Biochemist: The target is a bacterial DUF4160 domain-containing protein: MPTVLREKGFRFYFYSHEPNEPPHVHVDKGGASAKFWLQTGGVASATGFSAHDLTALHRLVRERRMKLLEAWHDFFGT

The starting antibody Fv, numbered sequentially along each chain, is: VH: EVQLVQSGAEVKKPGASVKVSCKASGYTLADYFMHWVRQAPGQGLEWIGGILPKIGFTYYRRKFQGRVTMTADTSTSTVYMELSSLRSEDTAVYYCARDMSSPRTDEAGILYWGQGTLVTVSS VL: DVQVTQSPSSLSASVGDRVTITCRSSQSLLDSNGKNALSWYLHKPGKAPQLLIYDASNLESGVPDRFSGSGSGTDFTLTISSLQPEDFATYYCLQTRALPYTFGQGTKVEIK

Predicted starting complex, target first:
């Protein structure tokens, strides 16, 4: 799965087999994982994260949202 | 100064619902995870769940899933917890409590607490 | 889910005694930043819980320095170096490593 961003210990990546879902990004750090919808910045799912991790992570997703959206469209040809 | 002010005590019958409010001041509600914790008579503290208000993300302890709903209104700086299908064992003091961590800090813990709301469930 | 267990469930001590309370976690609380996600709270009837220690060993502002926290991974200790009359309360550990958060069952400290 291609990594599209590494920041503050978070790794952002896409699954190559998810082109039919709305734009989203997968994130992991230290065994924890989450999925964010890029159109809204909302959390689709999260496992293994603390409240403070999620607080920091959603801010980061919002700040990088346009870059991640561009990467999504580049990756999936849309 | 950070303050969390909760709605007043409630008396409910089994099967009813209760909605407790928690009004925040002294900080930006949207930026901090808000926890809900209860203590039943003679019992320890029990974490119920929480909400990240900016995006409405909620996480509930499994035993409360299907009965609890947490919402936030950032325009009034208020978080709500609604618990439905009340039972006598839901009699407790309910606290809202703000997470220590903001988007800009790494510290973990629950720092600021509301005064508590007594919910009594009796027939 | 991560479980935490406190010991003892209760204790009696005199003013001036050194008191230790332990908290054991079912999983390591060490996060990827090297911090141990364990906090300690004091709770008295009729009052909201009060944070004493965060990240296992950091003293919260305004908390007396007779309180200290130690430990790493799965085993943690709260120490009161010299018990004062105002320290009789119930003490809780809380794991903050991963949602859902879980409290220990509590330790009631009674002054003789």
């Amino acid at each position: 799965m291609p990594t599209v961003l590494r920041e503050k210990g978070f790794r952002f990546y896409f699954y190559s087999h998810e082109p039919n879902e709305p734009p989203h990004v997968h994130v992991d750090k230290g065994g924890a994982s989450a999925k964010f919808w890029l159109q809204t910045g909302g959390v689709a799912s999260a496992t293994g994260f603390s409240a403070h991790d999620l607080t920091a992570l959603h801010r980061l997703v919002r700040e990088r949202r346009m870059k991640l959206l561009e990467a999504w469209h580049d990756f999936f040809g849309t | 100064e950070v303050q969390l002010v909760q709605s007043g005590a409630e008396v409910k019958k089994p099967g009813a619902s209760v909605k407790v409010s928690c009004k925040a001041s002294g900080y930006t509600l949207a930026d901090y995870f808000m926890h809900w914790v209860r203590q039943a008579p003679g019992q320890g503290l029990e974490w119920i769940g929480g909400i990240l208000p900016k995006i409405g993300f909620t996480y509930y302890r499994r035993k409360f899933q299907g009965r609890v709903t947490m919402t936030a209104d950032t325009s009034t700086s208020t978080v709500y917890m609604e618990l439905s299908s009340l039972r006598s064992e839901d009699t407790a003091v309910y606290y809202c409590a703000r997470d220590m961590s903001s988007p800009r800090t790494d510290e973990a813990g629950i720092l600021y607490w509301g005064q508590g709301t007594l919910v009594t469930v009796s027939s | 889910d991560v479980q935490v267990t406190q010991s003892p469930s209760s204790l009696s001590a005199s003013v001036g005694d050194r008191v230790t309370i332990t908290c054991r976690s079912s999983q390591s609380l060490l996060d990827s930043n090297g911090k141990n996600a364990l906090s300690w709270y004091l709770h008295k009837p009729g009052k909201a819980p009060q944070l004493l220690i965060y990240d296992a060993s950091n003293l919260e502002s305004g908390v007396p320095d007779r309180f200290s926290g130690s430990g790493s991974g799965t085993d943690f200790t709260l120490t009161i170096s010299s018990l004062q009359p105002e320290d009789f309360a119930t003490y809780y550990c809380l794991q903050t490593r991963a949602l859902p958060y879980t409290f220990g069952q509590g330790t009631k400290v009674e002054i003789k």

Structural biologist: All the structures and binding outcomes we discuss are computed predictions, not measurements.

Biochemist: If we introduce VL S32K, should we expect the binder to improve?

Structural biologist: No, expect a steep decline from the starting design, our reference. VL S32 rests against target K29, and with lysine there the complex cannot be modelled reliably. A longer, positive side chain beside another lysine plausibly brings crowding and repulsion.

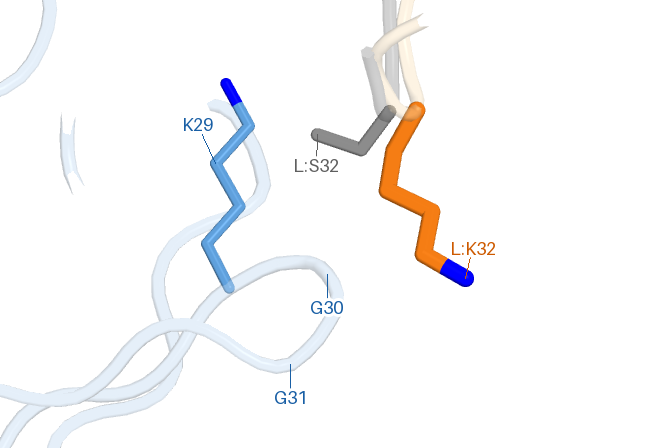
VL S32K laid onto the reference pose near target K29, with the old side chain gray, the new one orange and target residues blue. Here and below, any dashes link polar atoms that lie close in one sampled model; the text follows the consensus of the predictions, so the two can differ.

Biochemist: Tighter or looser binding after VL R97S with VL Y101L?

Structural biologist: Much looser, by prediction. VL R97 hydrogen-bonds to the backbone of target G48, while VL Y101 lies against S50 and A51 and bonds to the A51 backbone. The variant finds no convincing placement. Serine is much shorter than arginine and leucine lacks tyrosine's hydroxyl, but neither edit can be blamed alone.

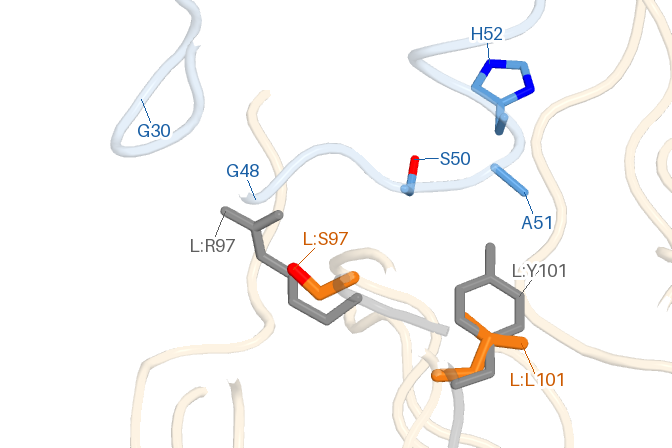
VL R97S and Y101L with target G48, S50 and A51.

Biochemist: How would you describe the impact of VH Y59F with VH D99V?

Structural biologist: Strongly negative, the prediction suggests, with no dependable binding mode. VH Y59 only grazes target A46, and VH D99 grazes A51 and H52, so direct contacts don't explain a loss this large.

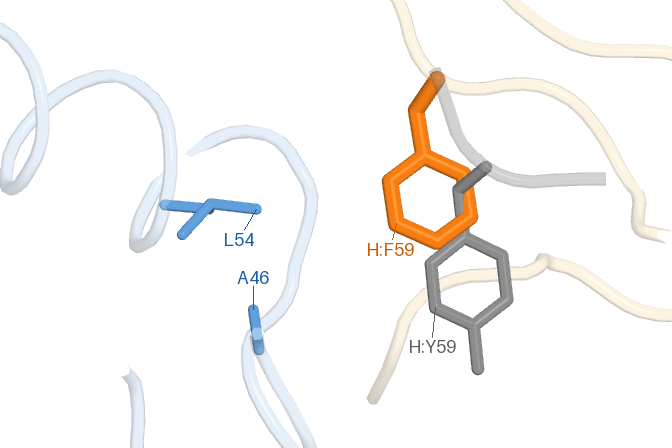
VH Y59F with target A46 and L54.

Biochemist: Would VH F33V with VH S101L hurt the binder's grip?

Structural biologist: Yes, predicted binding weakens greatly. VH F33 sits against target A51 and VH S101 against target H52, whereas the variant's placement is uncertain. Shrinking the aromatic side chain may leave a gap, and enlarging the serine may crowd the helix.

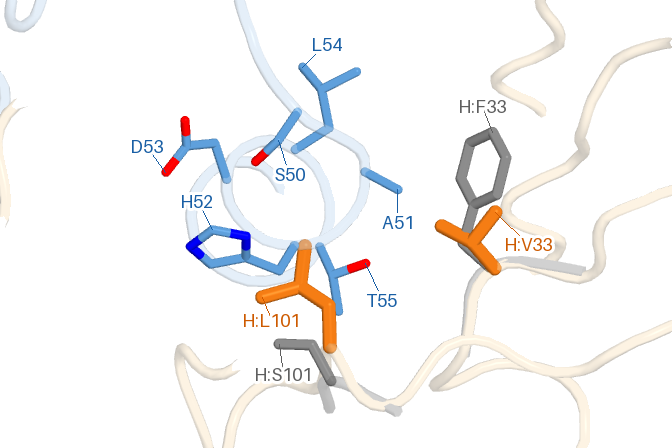
VH F33V and S101L laid onto the reference pose near target A51, H52 and T55.

Biochemist: What do VH L52K and VH I55S together do to binding strength?

Structural biologist: Predicted strength falls sharply. Both original side chains lean on target H58, and no trustworthy complex emerges without them. I infer that this patch prefers nonpolar partners to a charged and polar pair.

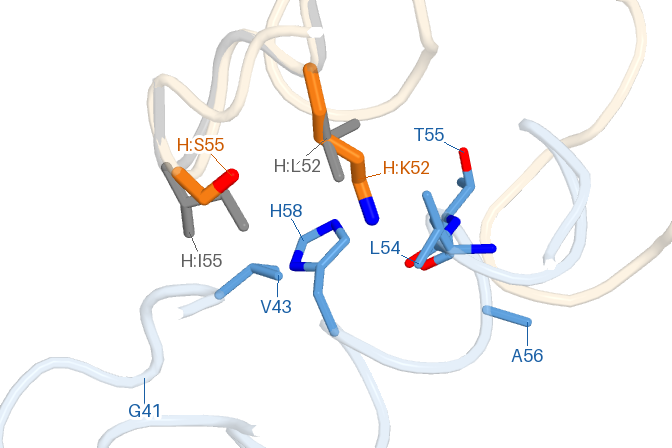
VH L52K and I55S laid onto the reference pose near target V43, L54 and H58.

Biochemist: Should we expect an improvement from VH E107H?

Structural biologist: No, expect a large decline. VH E107 just brushes target H52, yet the variant has no reliable docking position. That faint contact doesn't explain the result; the glutamate may matter for loop shape or overall charge.

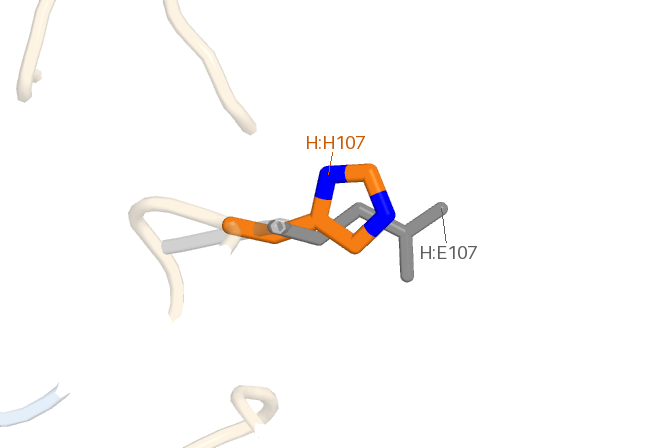
VH E107H laid onto the reference pose, with no target residue close enough to draw.

Biochemist: Is binding tighter or looser with VH R104D?

Structural biologist: Tighter, as modelled. In the third VH loop, R104 presses against target R59, putting like charges together. Aspartate forms a salt bridge with R59 instead, so reversing the charge probably relieves repulsion. Although VL Y101 loses its contact with target S50, this variant becomes the reference.

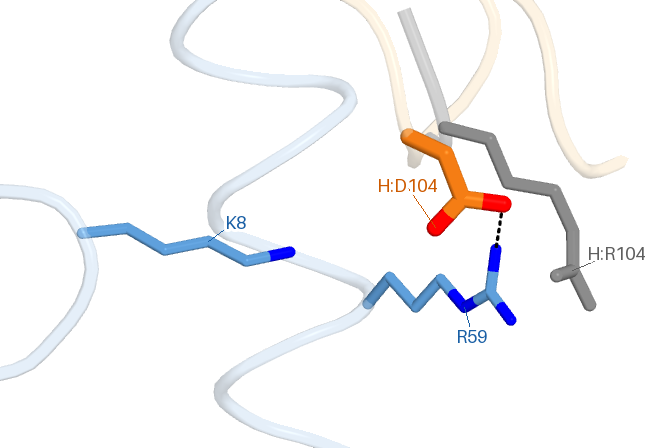
VH R104D with target K8 and R59.

Biochemist: What impact do you expect from VH D106K with VL R97S?

Structural biologist: Negative, most likely, so the reference stays. VH K106 keeps the aspartate's contact with target H52 and adds a salt bridge to D53. VL position 97 only skims target G48 to S50 with either residue. Elsewhere, VL Y101 regains target S50 and VH K54 escapes the charge of target R62, but VH L52 loses target H58 and VL N33 loses its hydrogen bond to target K29. A new salt bridge need not mean a better interface overall.

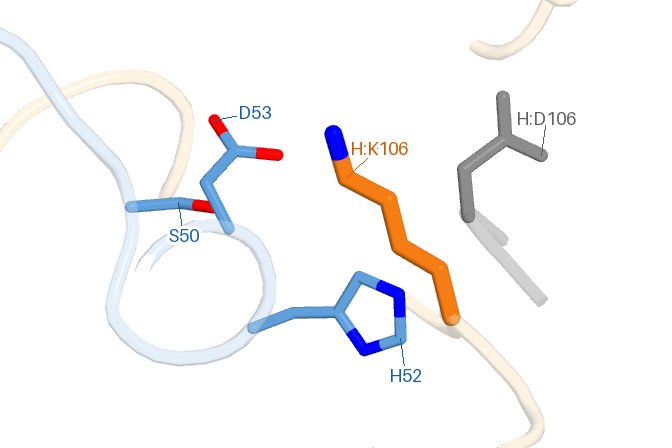
VH D106K with target S50, H52 and D53.

Biochemist: Would VH K54F with VL Y101E weaken the grip?

Structural biologist: No, the predicted grip improves, and both edits join the reference. Phenylalanine keeps the lysine's contacts with target H58 and R62 without putting a positive charge beside R62. VH D31 gains a hydrogen bond to H58 and a salt bridge to R62, and VH I55 gains a backbone hydrogen bond with target V43. Meanwhile, VL E101 loses the tyrosine's hydrogen bond and hardly reaches target A51, VL L99 loses its hold on target F49 and S50, and VH L52 leaves H58. Charge relief is a plausible cause, but neither edit is tested alone.

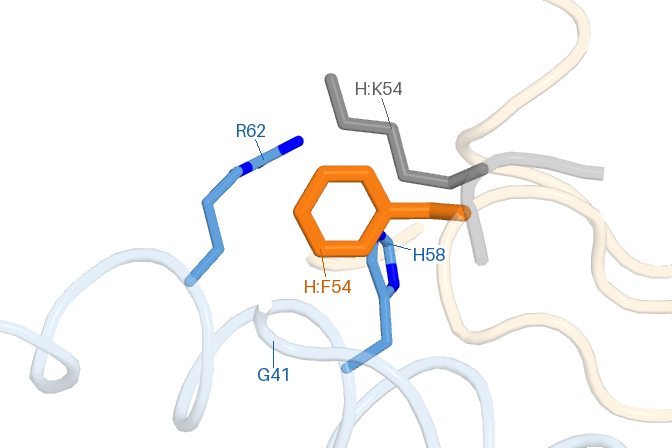
VH K54F with target G41, H58 and R62.

Biochemist: How does VH P103T affect binding strength?

Structural biologist: Predicted strength is essentially unaffected, so proline stays. It rests on target T55 and R59, whereas threonine only brushes R59. VH L52 regains target H58, while VH D31 loses its bond to H58 and VH D104 its salt bridge. That hints that removing the arginine at VH 104 matters more than forming the bridge.

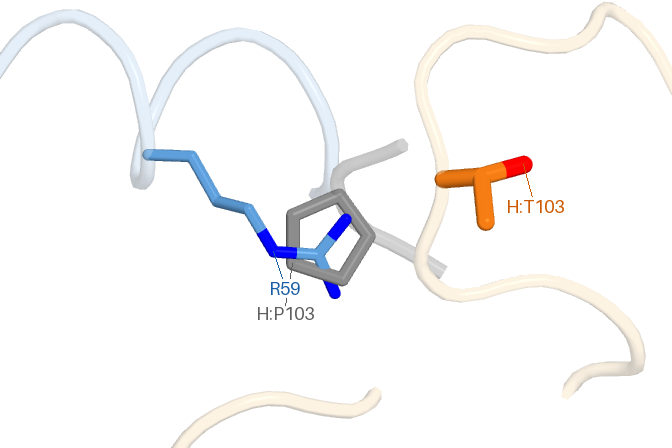
VH P103T near target R59, with the reference laid onto the variant's pose.

Biochemist: If we make VH I55V, should the binder improve?

Structural biologist: No, expect no meaningful change. Isoleucine contacts target F36, V43 and H58 and shares a backbone bond with V43; the smaller valine meets G42 instead. VH D31 trades its H58 bond for a salt bridge to target R59, VH L52 gains target T55 and H58, and VH S101 loses T55. These shifts may cancel out, and isoleucine stays.

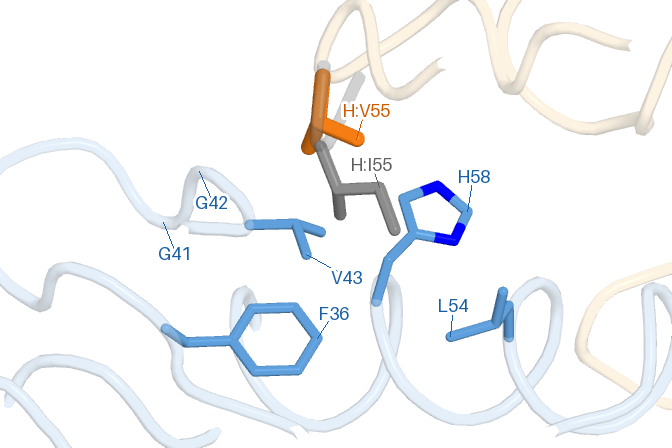
VH I55V with target F36, G42, V43 and H58.

Biochemist: Tighter or looser after VH S101T with VH S102T?

Structural biologist: Neither, really, in the prediction. VH S101 hydrogen-bonds to target H52 and lies against H52 and T55; threonine keeps only the H52 packing. VH position 102 swaps a glancing contact with T55 for one with target R59. The extra methyl groups seem tolerated, but are not carried forward.

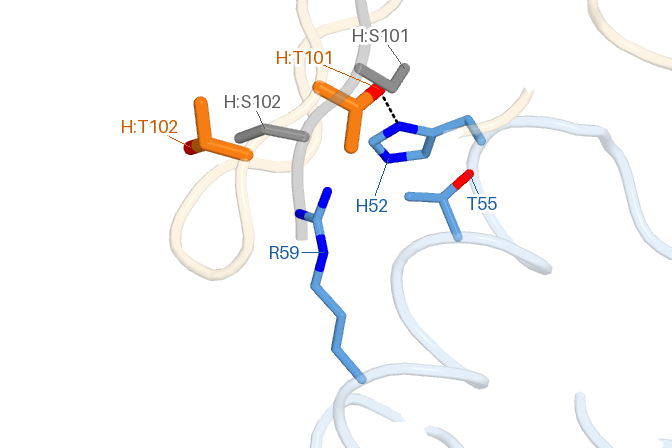
VH S101T and S102T with target H52, T55 and R59.

Biochemist: How would you describe the effect of VH D99E with VL L99F?

Structural biologist: Negligible, going by the prediction. Both original residues touch the target only lightly. VH E99 now settles against target A51, VL F99 against S50, A51 and L54, and VH L52 regains target H58. The added contact brings no evident benefit, so the reference stands.

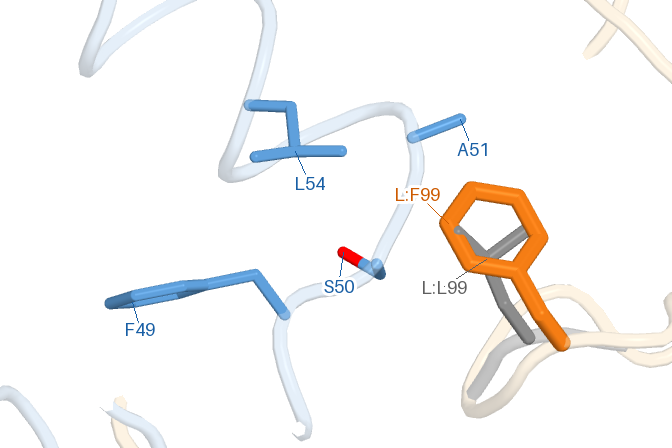
VL L99F with target F49, S50, A51 and L54.

Biochemist: Would VH F54A with VL D31A hurt the grip?

Structural biologist: No, it is predicted to improve, making this the reference. VH A54 keeps the contact with target H58 but gives up the ring's contact with R62. VL position 31 has no persistent target contact before or after. VH I55 gains target L54, VL S32 hydrogen-bonds to target K29, and VL L99 regains target S50, while VH S101 loses target T55. Smaller side chains may let the loops settle, though either edit could be responsible.

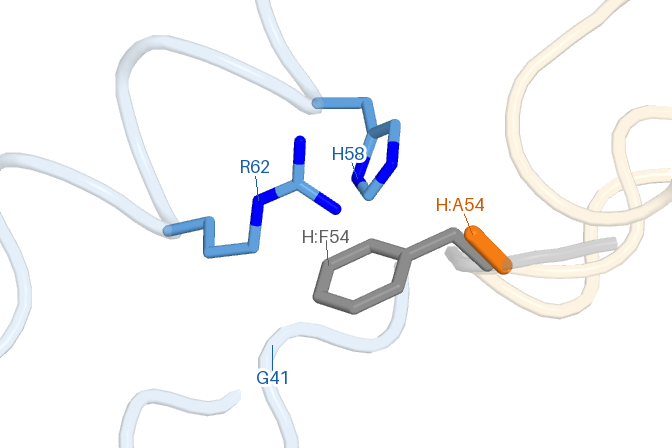
VH F54A with target G41, H58 and R62.

Biochemist: What happens to binding strength with VH P103L and VL R97E?

Structural biologist: Computed strength stays about the same, and neither edit is kept. Leucine contacts target R59 and E63 where proline contacts T55 and R59. VL position 97 grazes target S50 with either charge. VH D104 loses its salt bridge and VH D106 its contact with target H52, without an apparent net cost.

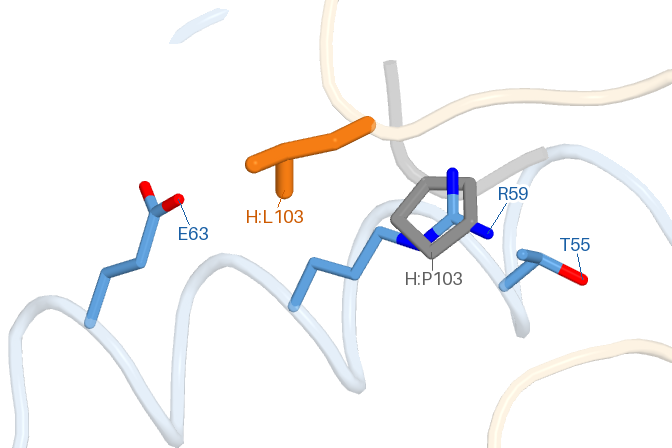
VH P103L with target T55, R59 and E63.

Biochemist: Which design comes out best overall?

Structural biologist: The one carrying VH K54A and R104D with VL D31A and Y101E. Its interface is confidently modelled, and its predicted binding is far better than the starting design's. Its sequence is: VH: EVQLVQSGAEVKKPGASVKVSCKASGYTLADYFMHWVRQAPGQGLEWIGGILPAIGFTYYRRKFQGRVTMTADTSTSTVYMELSSLRSEDTAVYYCARDMSSPDTDEAGILYWGQGTLVTVSS VL: DVQVTQSPSSLSASVGDRVTITCRSSQSLLASNGKNALSWYLHKPGKAPQLLIYDASNLESGVPDRFSGSGSGTDFTLTISSLQPEDFATYYCLQTRALPETFGQGTKVEIK

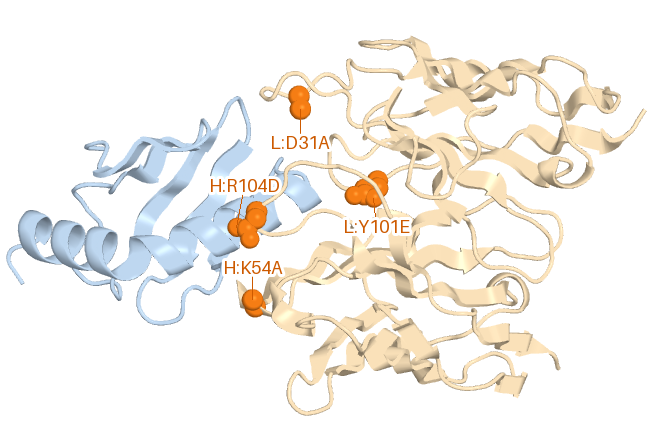
The whole final complex, with the target pale blue, the binder pale orange and side chains that differ from the start as orange spheres.

Biochemist: So what does this target want from a binder?

Structural biologist: The predictions favor acidic or neutral residues facing the target helix that bears H58, R59 and R62: aspartates at VH 31 and 104, and an uncharged residue at VH 54, where alanine suffices. They also favor hydrophobic VH L52, I55 and F57 over the patch formed by target F36, V43, A46 and L54, with valine tolerated at VH 55. Aromatic VH F33 covers target A51, while small VH S101 and acidic VH D106 meet target H52. At the edge, small, polar VL S32 suits target K29, and VL L99 rests on target S50.

The predictions argue against positive charges beside target K29, R59 or R62, and against making the hydrophobic patch's partners polar. They also favor keeping VH 99 and 107 acidic despite their sparse contacts, though the evidence for VH 99 comes only from paired edits.